The target is an ANR family transcriptional regulator from Vibrio, possibly just one domain of it. The binding site covers its N-terminus, the helix that follows, and the end of another helix with its adjoining loop.

Target sequence: MNFSYLKSASIACELEKQHDWSEACEAWQSAFALAKEGSPQAHWAHARFEFCLGRVRSRRQCPVLKKQDMWHKRRVSG

Starting antibody Fv: VH: QITLKESGPTLVKPTQTLTLTCTFSGFSFSSGAMIVSWIRQPPGKALEWLASIFSSDLKLYNPSLKSRLTVTKDTSKNQVVLTMTNMDPVDTATYYCARYTRNGLAYWGQGTLVTVSS VL: DIQMTQSPSSLSTSVGDRVTITCRASQDVRRVVAWYQQKPGKAPKLLIYDASRLQSGVASRFSGSGSGTDFTFTISSLQPEDVATYFCQQSFYSPLTFGQGTKLEIK

Backbone model:
């Protein structure tokens, strides 16, 4: 049994639940590196890494747009 | 400050079932990823991993002993329980619970010596 | 099961000496090897993880290296408080397995 994969994947899953996307990316990268090449575990870890990375990039790319969106929401609902 | 402590009987007769409880504080299963492991050490001998339980309730057992081992958790009490059936004098050892972190087995209980004797 | 074989089984040396302990895994364990110190009547203490990373609060005279099957643990300058038994441990595959230990003494 690949204990090291299971450990890293378990940590990554918990970080996802907490929305700690950057740390989850790192944990899924570790899980991927520990999985056997070409295995279902490697495929899964890679897919989850890409999902988490998308979350990180969305958050970082538009901090001003987030503020503008929140400001417009307050005006419209306010 | 994470602490773990083993509790249970220190003397068991052959064929009896051993039940050990690991009680921990400073962390809980509900607050993040957690792996609790049971390890034993016969006097003067190497450490032997017995079982691990994950916060997800995934359970892994040493294959040489898996027919005799059961590990469970009680998240409300911050406890992990190990049951080992059909005890034999060769099972005399100090039993540890330990938390497996990203860095390995970083937090250990003090251990409890269990003697199996008639 | 992955066997972890340590060498030497015991070592007696002087304060200030460099100490080297080796560990061989029967199969590739990548870098998923830890080193522990254990004093009589005490639980093991984690010193090194991932082959070469120093655990928080551990003195810098302790170090580790290696990958695959061959691993080395070093104490750069032995201190009196380092008298203990040292174990390597792999956690790449279950069952998790430990070396048989190296008992370190001071002459």
């Amino acid at each position: 049994m690949n204990f090291s994969y299971l450990k890293s994947a378990s940590i990554a899953c918990e970080l996802e639940k907490q929305h700690d996307w950057s740390e989850a990316c790192e944990a899924w990268q570790s899980a991927f590196a520990l999985a056997k090449e070409g295995s279902p575990q490697a495929h899964w870890a890679h897919a989850r890494f890409e999902f988490c990375l998308g979350r990180v990039r969305s958050r970082r790319q538009c901090p001003v747009l987030k503020k503008q969106d929140m400001w417009h929401k307050r005006r419209v609902s306010g | 400050q994470i602490t773990l402590k083993e509790s249970g009987p220190t003397l068991v007769k052959p064929t009896q079932t051993l039940t050990l409880t690991c009680t921990f504080s400073g962390f809980s299963f509900s607050s993040g990823a957690m792996i609790v492991s049971w390890i034993r050490q016969p006097p003067g001998k190497a450490l032997e991993w017995l079982a691990s339980i994950f916060s997800s309730d995934l359970k892994l057992y040493n294959p040489s002993l898996k027919s005799r081992l059961t590990v469970t958790k009680d998240t409300s009490k911050n406890q992990v329980v190990l049951t080992m059936t059909n005890m034999d004098p060769v099972d005399t050892a100090t039993y540890y619970c330990a938390r497996y972190t990203r860095n390995g087995l970083a937090y250990w209980g003090q251990g409890t010596l269990v003697t199996v004797s008639s | 099961d992955i066997q972890m074989t340590q060498s030497p089984s015991s070592l007696s040396t002087s304060v200030g000496d460099r100490v080297t302990i080796t560990c061989r895994a029967s199969q590739d364990v990548r870098r998923v090897v830890a080193w522990y110190q254990q004093k009589p009547g005490k639980a093991p203490k984690l010193l090194i993880y991932d082959a070469s990373r120093l655990q928080s609060g551990v003195a810098s005279r302790f170090s580790g290296s290696g990958s695959g099957t061959d691993f080395t643990f070093t104490i750069s300058s032995l201190q009196p408080e380092d008298v203990a038994t040292y174990f390597c441990q792999q956690s790449f595959y279950s069952p998790l397995t430990f070396g048989q230990g190296t008992k370190l003494e001071i002459k």

Numbering is sequential along each chain, not by an antibody scheme. All structures and outcomes here are computed, not measured.

At the start, target Phe3 sits among heavy-chain Ile35, Phe54, Leu60 and Tyr100 and light-chain Leu96, while CDR-L3 forms backbone hydrogen bonds with target Met1, Phe3 and Ser4. Each mutant is built on and compared with the best design so far, called the reference.

Light-chain Leu96Phe modifies CDR-L3, and predicted affinity falls. Both side chains rest against target Phe3, and target Met1 even gains contacts, so the loss has no evident explanation.

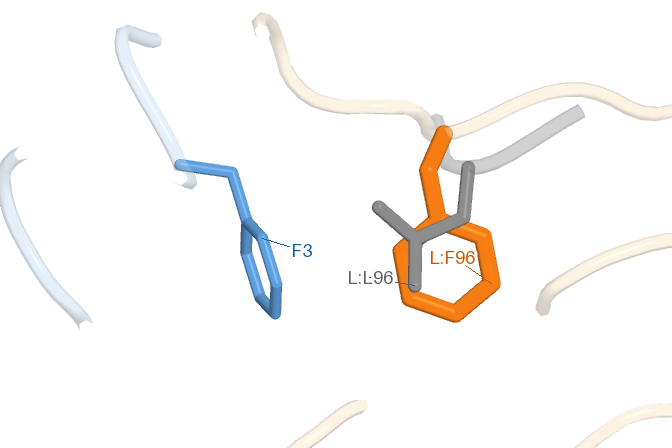
Light-chain Leu96Phe beside target Phe3, with the old side chain gray, the new one orange and the target blue. Dashes in these pictures mark polar contacts in a single prediction; some don't hold up in repeat predictions, and the text doesn't count them.

Light-chain Phe92Tyr/Ser94Arg: a worse binder, by prediction. The original residues hold the target's N-terminus through their backbones. The mutant cannot be placed reliably, so neither replacement can be singled out.

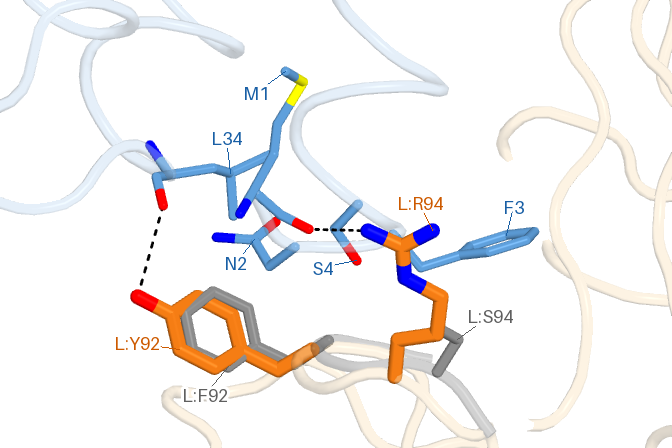
Light-chain Phe92Tyr/Ser94Arg with target Met1 through Ser4 and Leu34.

Per the model, heavy-chain Thr101Trp probably enhances recognition of the target. This CDR-H3 threonine only grazes target Lys7, and tryptophan makes no lasting contact. Around it, heavy-chain Asn103 gains a hydrogen bond to that lysine and heavy-chain Phe54 packs against it, although heavy-chain Arg102 leaves target Ile11. The benefit may come indirectly, from a reshaped loop. This mutant becomes the reference.

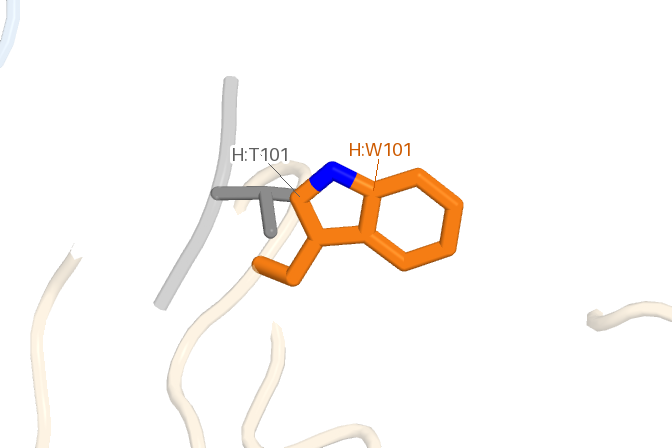
Heavy-chain Thr101Trp, with no target residue close enough to draw.

Against the reference, light-chain Ser91Val loses on predicted affinity. The backbone hydrogen bond to target Ser4 survives, but neighbouring CDR-L3 contacts shift from target Asn2 and Phe3 toward Met1. A branched side chain may disturb how the loop sits.

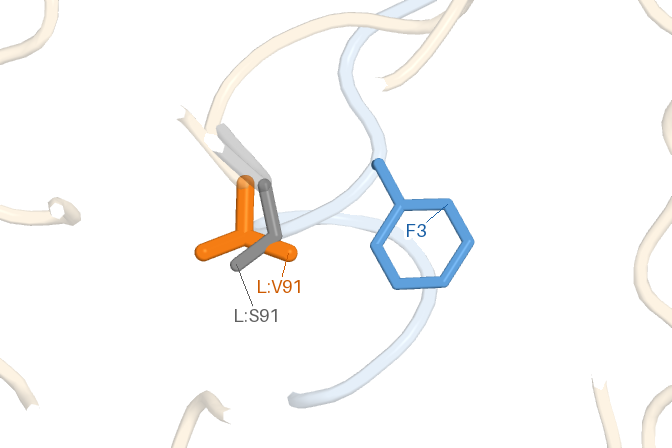
Light-chain Ser91Val beside target Phe3.

Under heavy-chain Ile35Tyr, computed affinity goes down sharply. The CDR-H1 isoleucine lies against target Phe3 and Lys7. Tyrosine may be too large for that space, though there is no dependable structure to confirm it.

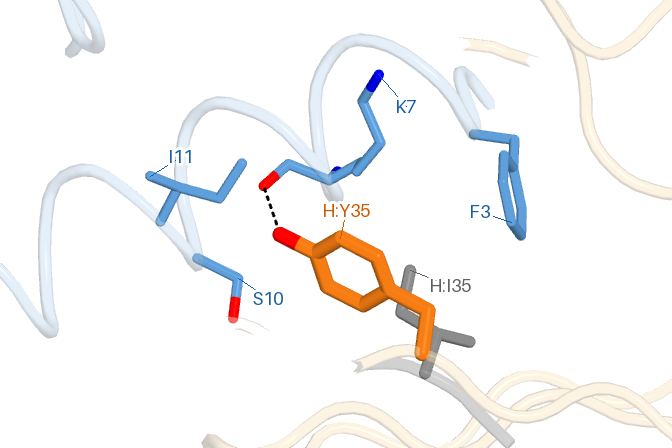
Heavy-chain Ile35Tyr with target Phe3, Lys7, Ser10 and Ile11.

With light-chain Ser94Thr, predicted affinity rises. Threonine keeps serine's backbone bond to target Met1 and its contact with target Phe3, while adding packing against the methionine and a side-chain hydrogen bond to its backbone. The extra methyl plausibly fills space and orients the hydroxyl. This replacement joins the reference.

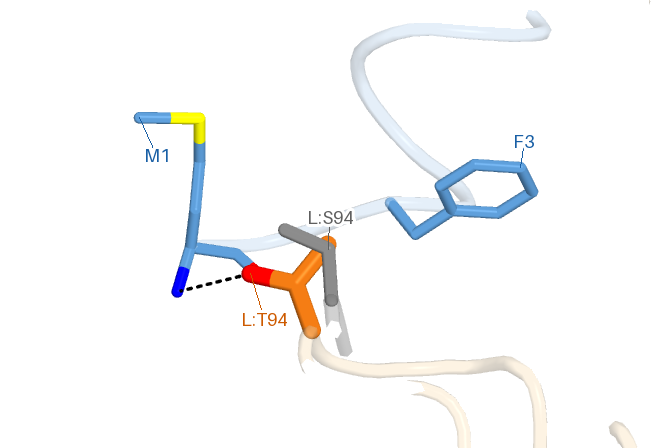
Light-chain Ser94Thr with target Met1 and Phe3.

Heavy-chain Leu58Trp/light-chain Val32His: a much worse binder in the model. The leucine meets target Leu6, and the valine brushes target Ser4. Both replacements add bulk, so crowding is possible, but the mutant's placement is too uncertain to tell.

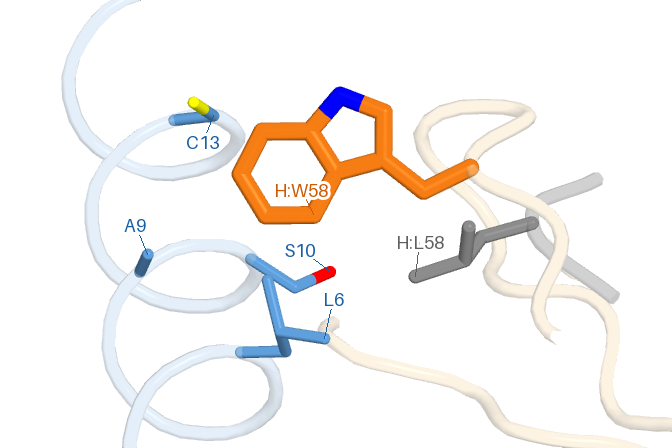
Heavy-chain Leu58Trp with target Leu6, Ala9, Ser10 and Cys13.

Per the model, light-chain Thr94Phe probably impairs recognition severely. No trustworthy complex emerges. Phenylalanine lacks the hydroxyl that bonds to target Met1, and its ring may not fit beside target Phe3.

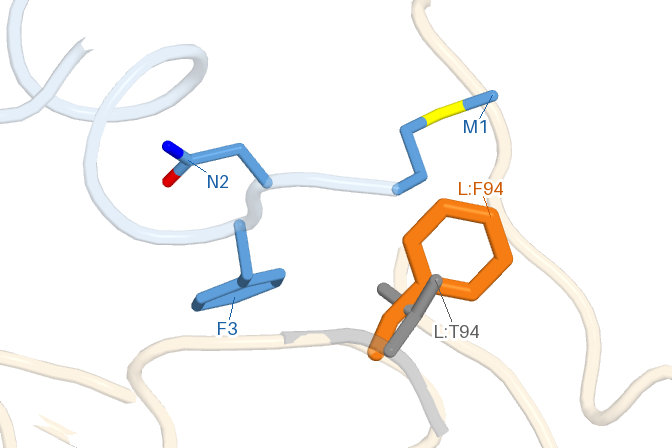
Light-chain Thr94Phe laid onto the reference pose, with target Met1, Asn2 and Phe3.

Against the reference, light-chain Phe92Asp/Thr94Leu loses heavily on computed affinity. Both positions keep their backbone bonds. Aspartate hydrogen-bonds to target Ser4 but gives up the ring's contact with target Leu34, while leucine preserves packing but loses the side-chain bond to target Met1. Either loss could matter.

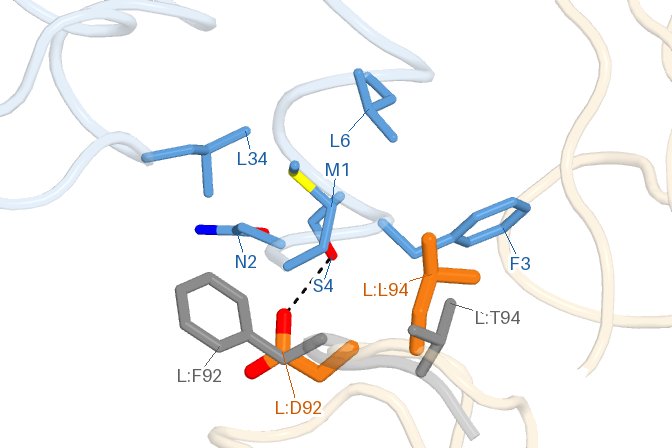
Light-chain Phe92Asp/Thr94Leu with target Met1, Phe3, Ser4 and Leu34.

Under heavy-chain Ala33Thr, expected affinity holds about steady. Either residue touches target Ile11, and the added hydroxyl finds no target partner. The reference keeps alanine.

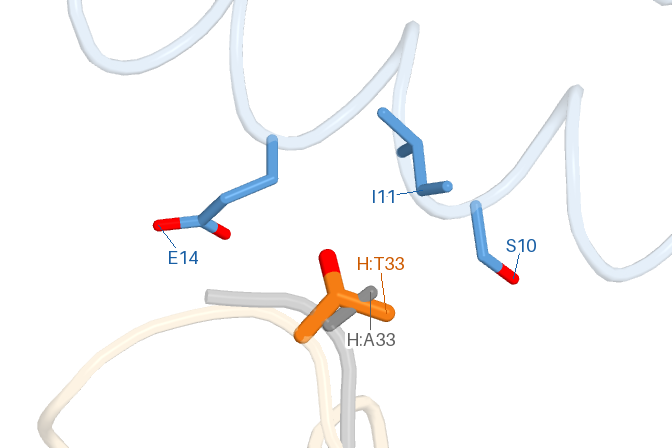
Heavy-chain Ala33Thr near target Ser10, Ile11 and Glu14, with the old binder laid onto the new pose.

Heavy-chain Ser52Phe/Ser56Gly alters CDR-H2, and modelled affinity falls. Phenylalanine packs against target Phe3, which serine hardly reaches, while position 56 stays peripheral. However, heavy-chain Ile35 loses target Phe3, and heavy-chain Phe54 and Leu58 lose target Leu6. The new ring may displace its neighbours, or glycine may loosen the loop.

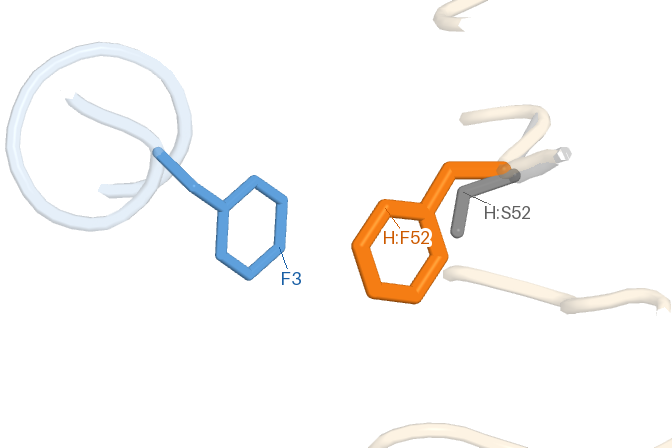
Heavy-chain Ser52Phe near target Phe3, with the old binder laid onto the new pose.

Light-chain Thr94Glu: a far weaker predicted binder. Glutamate still touches target Met1 but loses the hydrogen bonds to it, along with the packing against target Phe3. A long, charged side chain seems ill suited to these nonpolar partners.

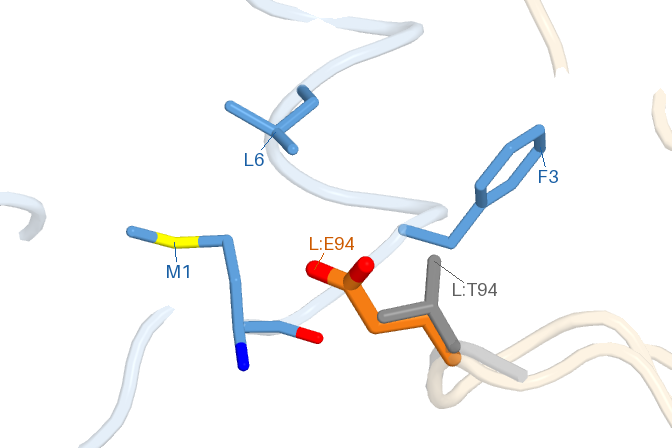
Light-chain Thr94Glu with target Met1, Phe3 and Leu6.

Per the model, heavy-chain Met34Val/light-chain Phe92Tyr probably enhances recognition. Tyrosine retains the backbone bonds and the packing against target Leu34, and its hydroxyl now bonds to that leucine's backbone. Heavy-chain position 34 has no stable target contact in either form, but could contribute by supporting CDR-H1. Their effects cannot be separated, and both enter the reference. The result also casts suspicion on arginine in the earlier light-chain Phe92Tyr/Ser94Arg pair.

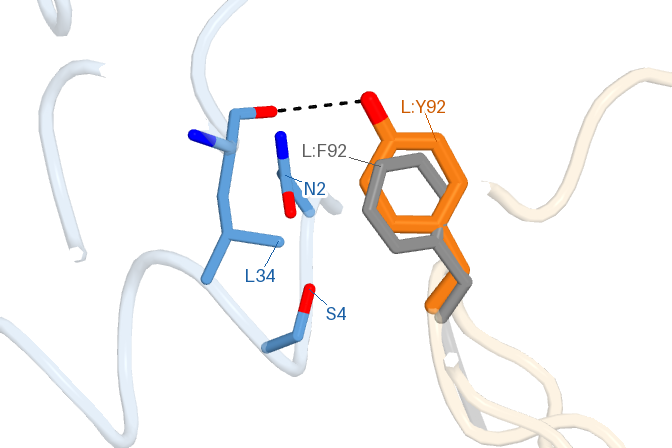
Light-chain Phe92Tyr with target Asn2, Ser4 and Leu34.

Against the reference, heavy-chain Leu58Ile/light-chain Thr94Asp loses badly on predicted affinity. Isoleucine only skims target Leu6, where leucine packs. Aspartate keeps the hydrogen bonds to target Met1 but loses target Phe3, suggesting that those bonds cannot make up for poorer nonpolar packing.

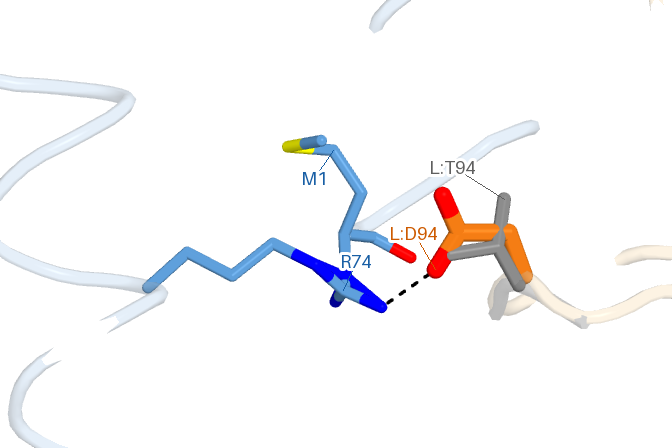
Light-chain Thr94Asp near target Met1 and Arg74, with the old binder laid onto the new pose.

Under heavy-chain Asn103Leu, computed affinity goes down steeply. Asparagine's amide hydrogen-bonds to target Lys7, whereas the similarly sized leucine merely grazes target Lys7 and Ser4. The lysine appears to need a polar partner here.

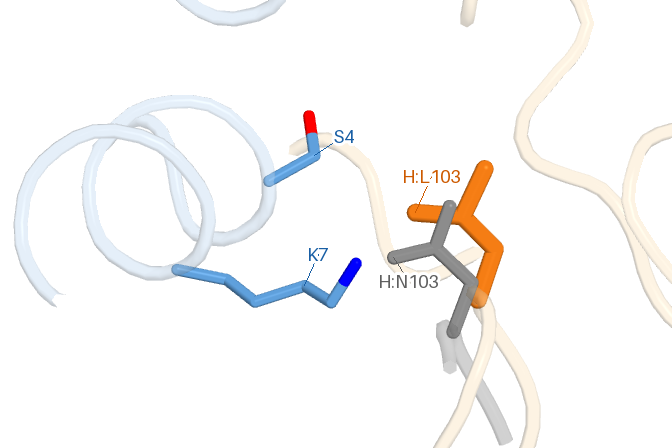
Heavy-chain Asn103Leu with target Ser4 and Lys7.

With heavy-chain Leu60Trp, predicted affinity falls a long way. Leucine spans target Met1, Phe3 and Leu6, of which tryptophan keeps only Phe3. Heavy-chain Phe54 also loses target Phe3 and Leu6, as though the larger ring pries the hydrophobic cluster apart.

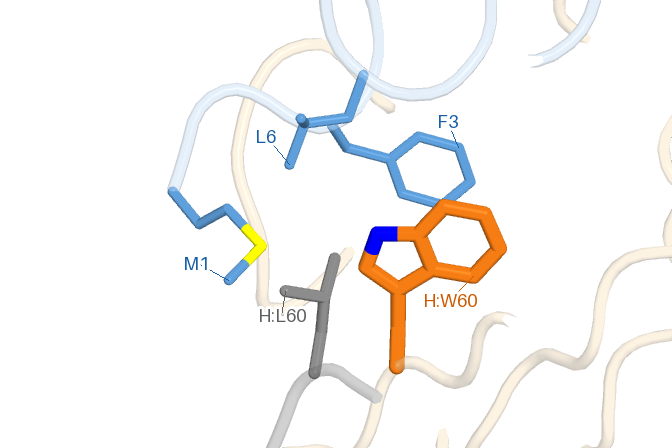
Heavy-chain Leu60Trp with target Met1, Phe3 and Leu6.

Light-chain Tyr93Asp/Thr94Glu: a worse binder, as modelled. Aspartate trades tyrosine's packing against target Met1, Asn2 and Lys36 for a salt bridge to that lysine. Glutamate again forfeits the bonds to target Met1 and the contact with target Phe3. The charge pair apparently does not repay these losses.

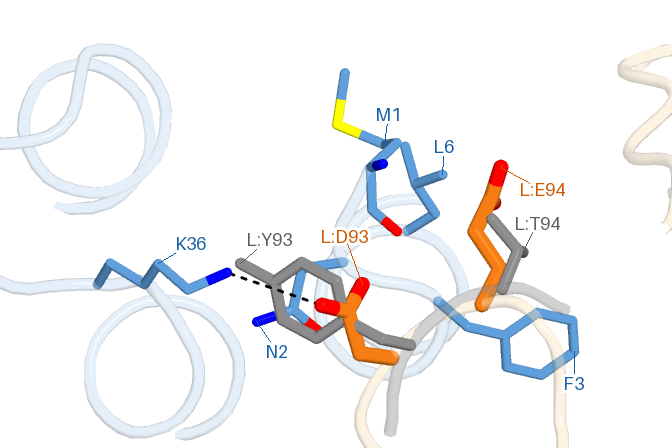
Light-chain Tyr93Asp/Thr94Glu with target Met1, Asn2, Phe3 and Lys36.

The best design in the series carries heavy-chain Met34Val/Thr101Trp and light-chain Phe92Tyr/Ser94Thr. It is predicted to bind far better than the start, and its interface is modelled with confidence.

Final sequence: VH: QITLKESGPTLVKPTQTLTLTCTFSGFSFSSGAVIVSWIRQPPGKALEWLASIFSSDLKLYNPSLKSRLTVTKDTSKNQVVLTMTNMDPVDTATYYCARYWRNGLAYWGQGTLVTVSS VL: DIQMTQSPSSLSTSVGDRVTITCRASQDVRRVVAWYQQKPGKAPKLLIYDASRLQSGVASRFSGSGSGTDFTFTISSLQPEDVATYFCQQSYYTPLTFGQGTKLEIK

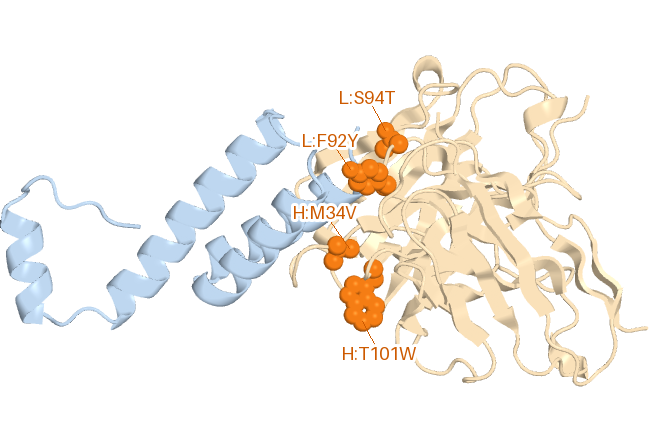
The whole final complex, with the target pale blue, the binder pale orange and side chains that differ from the start as orange spheres.

The predictions favor a binder that pairs its CDR-L3 backbone with the target's N-terminus. Light-chain position 94 does best with threonine, which both hydrogen-bonds to target Met1 and packs against target Phe3. Tyrosines at light-chain 92 and 93 reach target Leu34 and Lys36, though neither position is tested alone. Around target Phe3 and Leu6, the favored surface combines the rings of heavy-chain Phe54 and Tyr100 with leucines at heavy-chain 58 and 60 and light-chain 96. Target Lys7 is best served by packing from heavy-chain Ile35 and a hydrogen bond from heavy-chain Asn103, probably helped indirectly by heavy-chain Trp101.

The predictions argue against replacing those leucines or the isoleucine with larger aromatic residues, placing bulk or charge at light-chain 94, introducing valine at light-chain 91, or taking away the polar partner of target Lys7.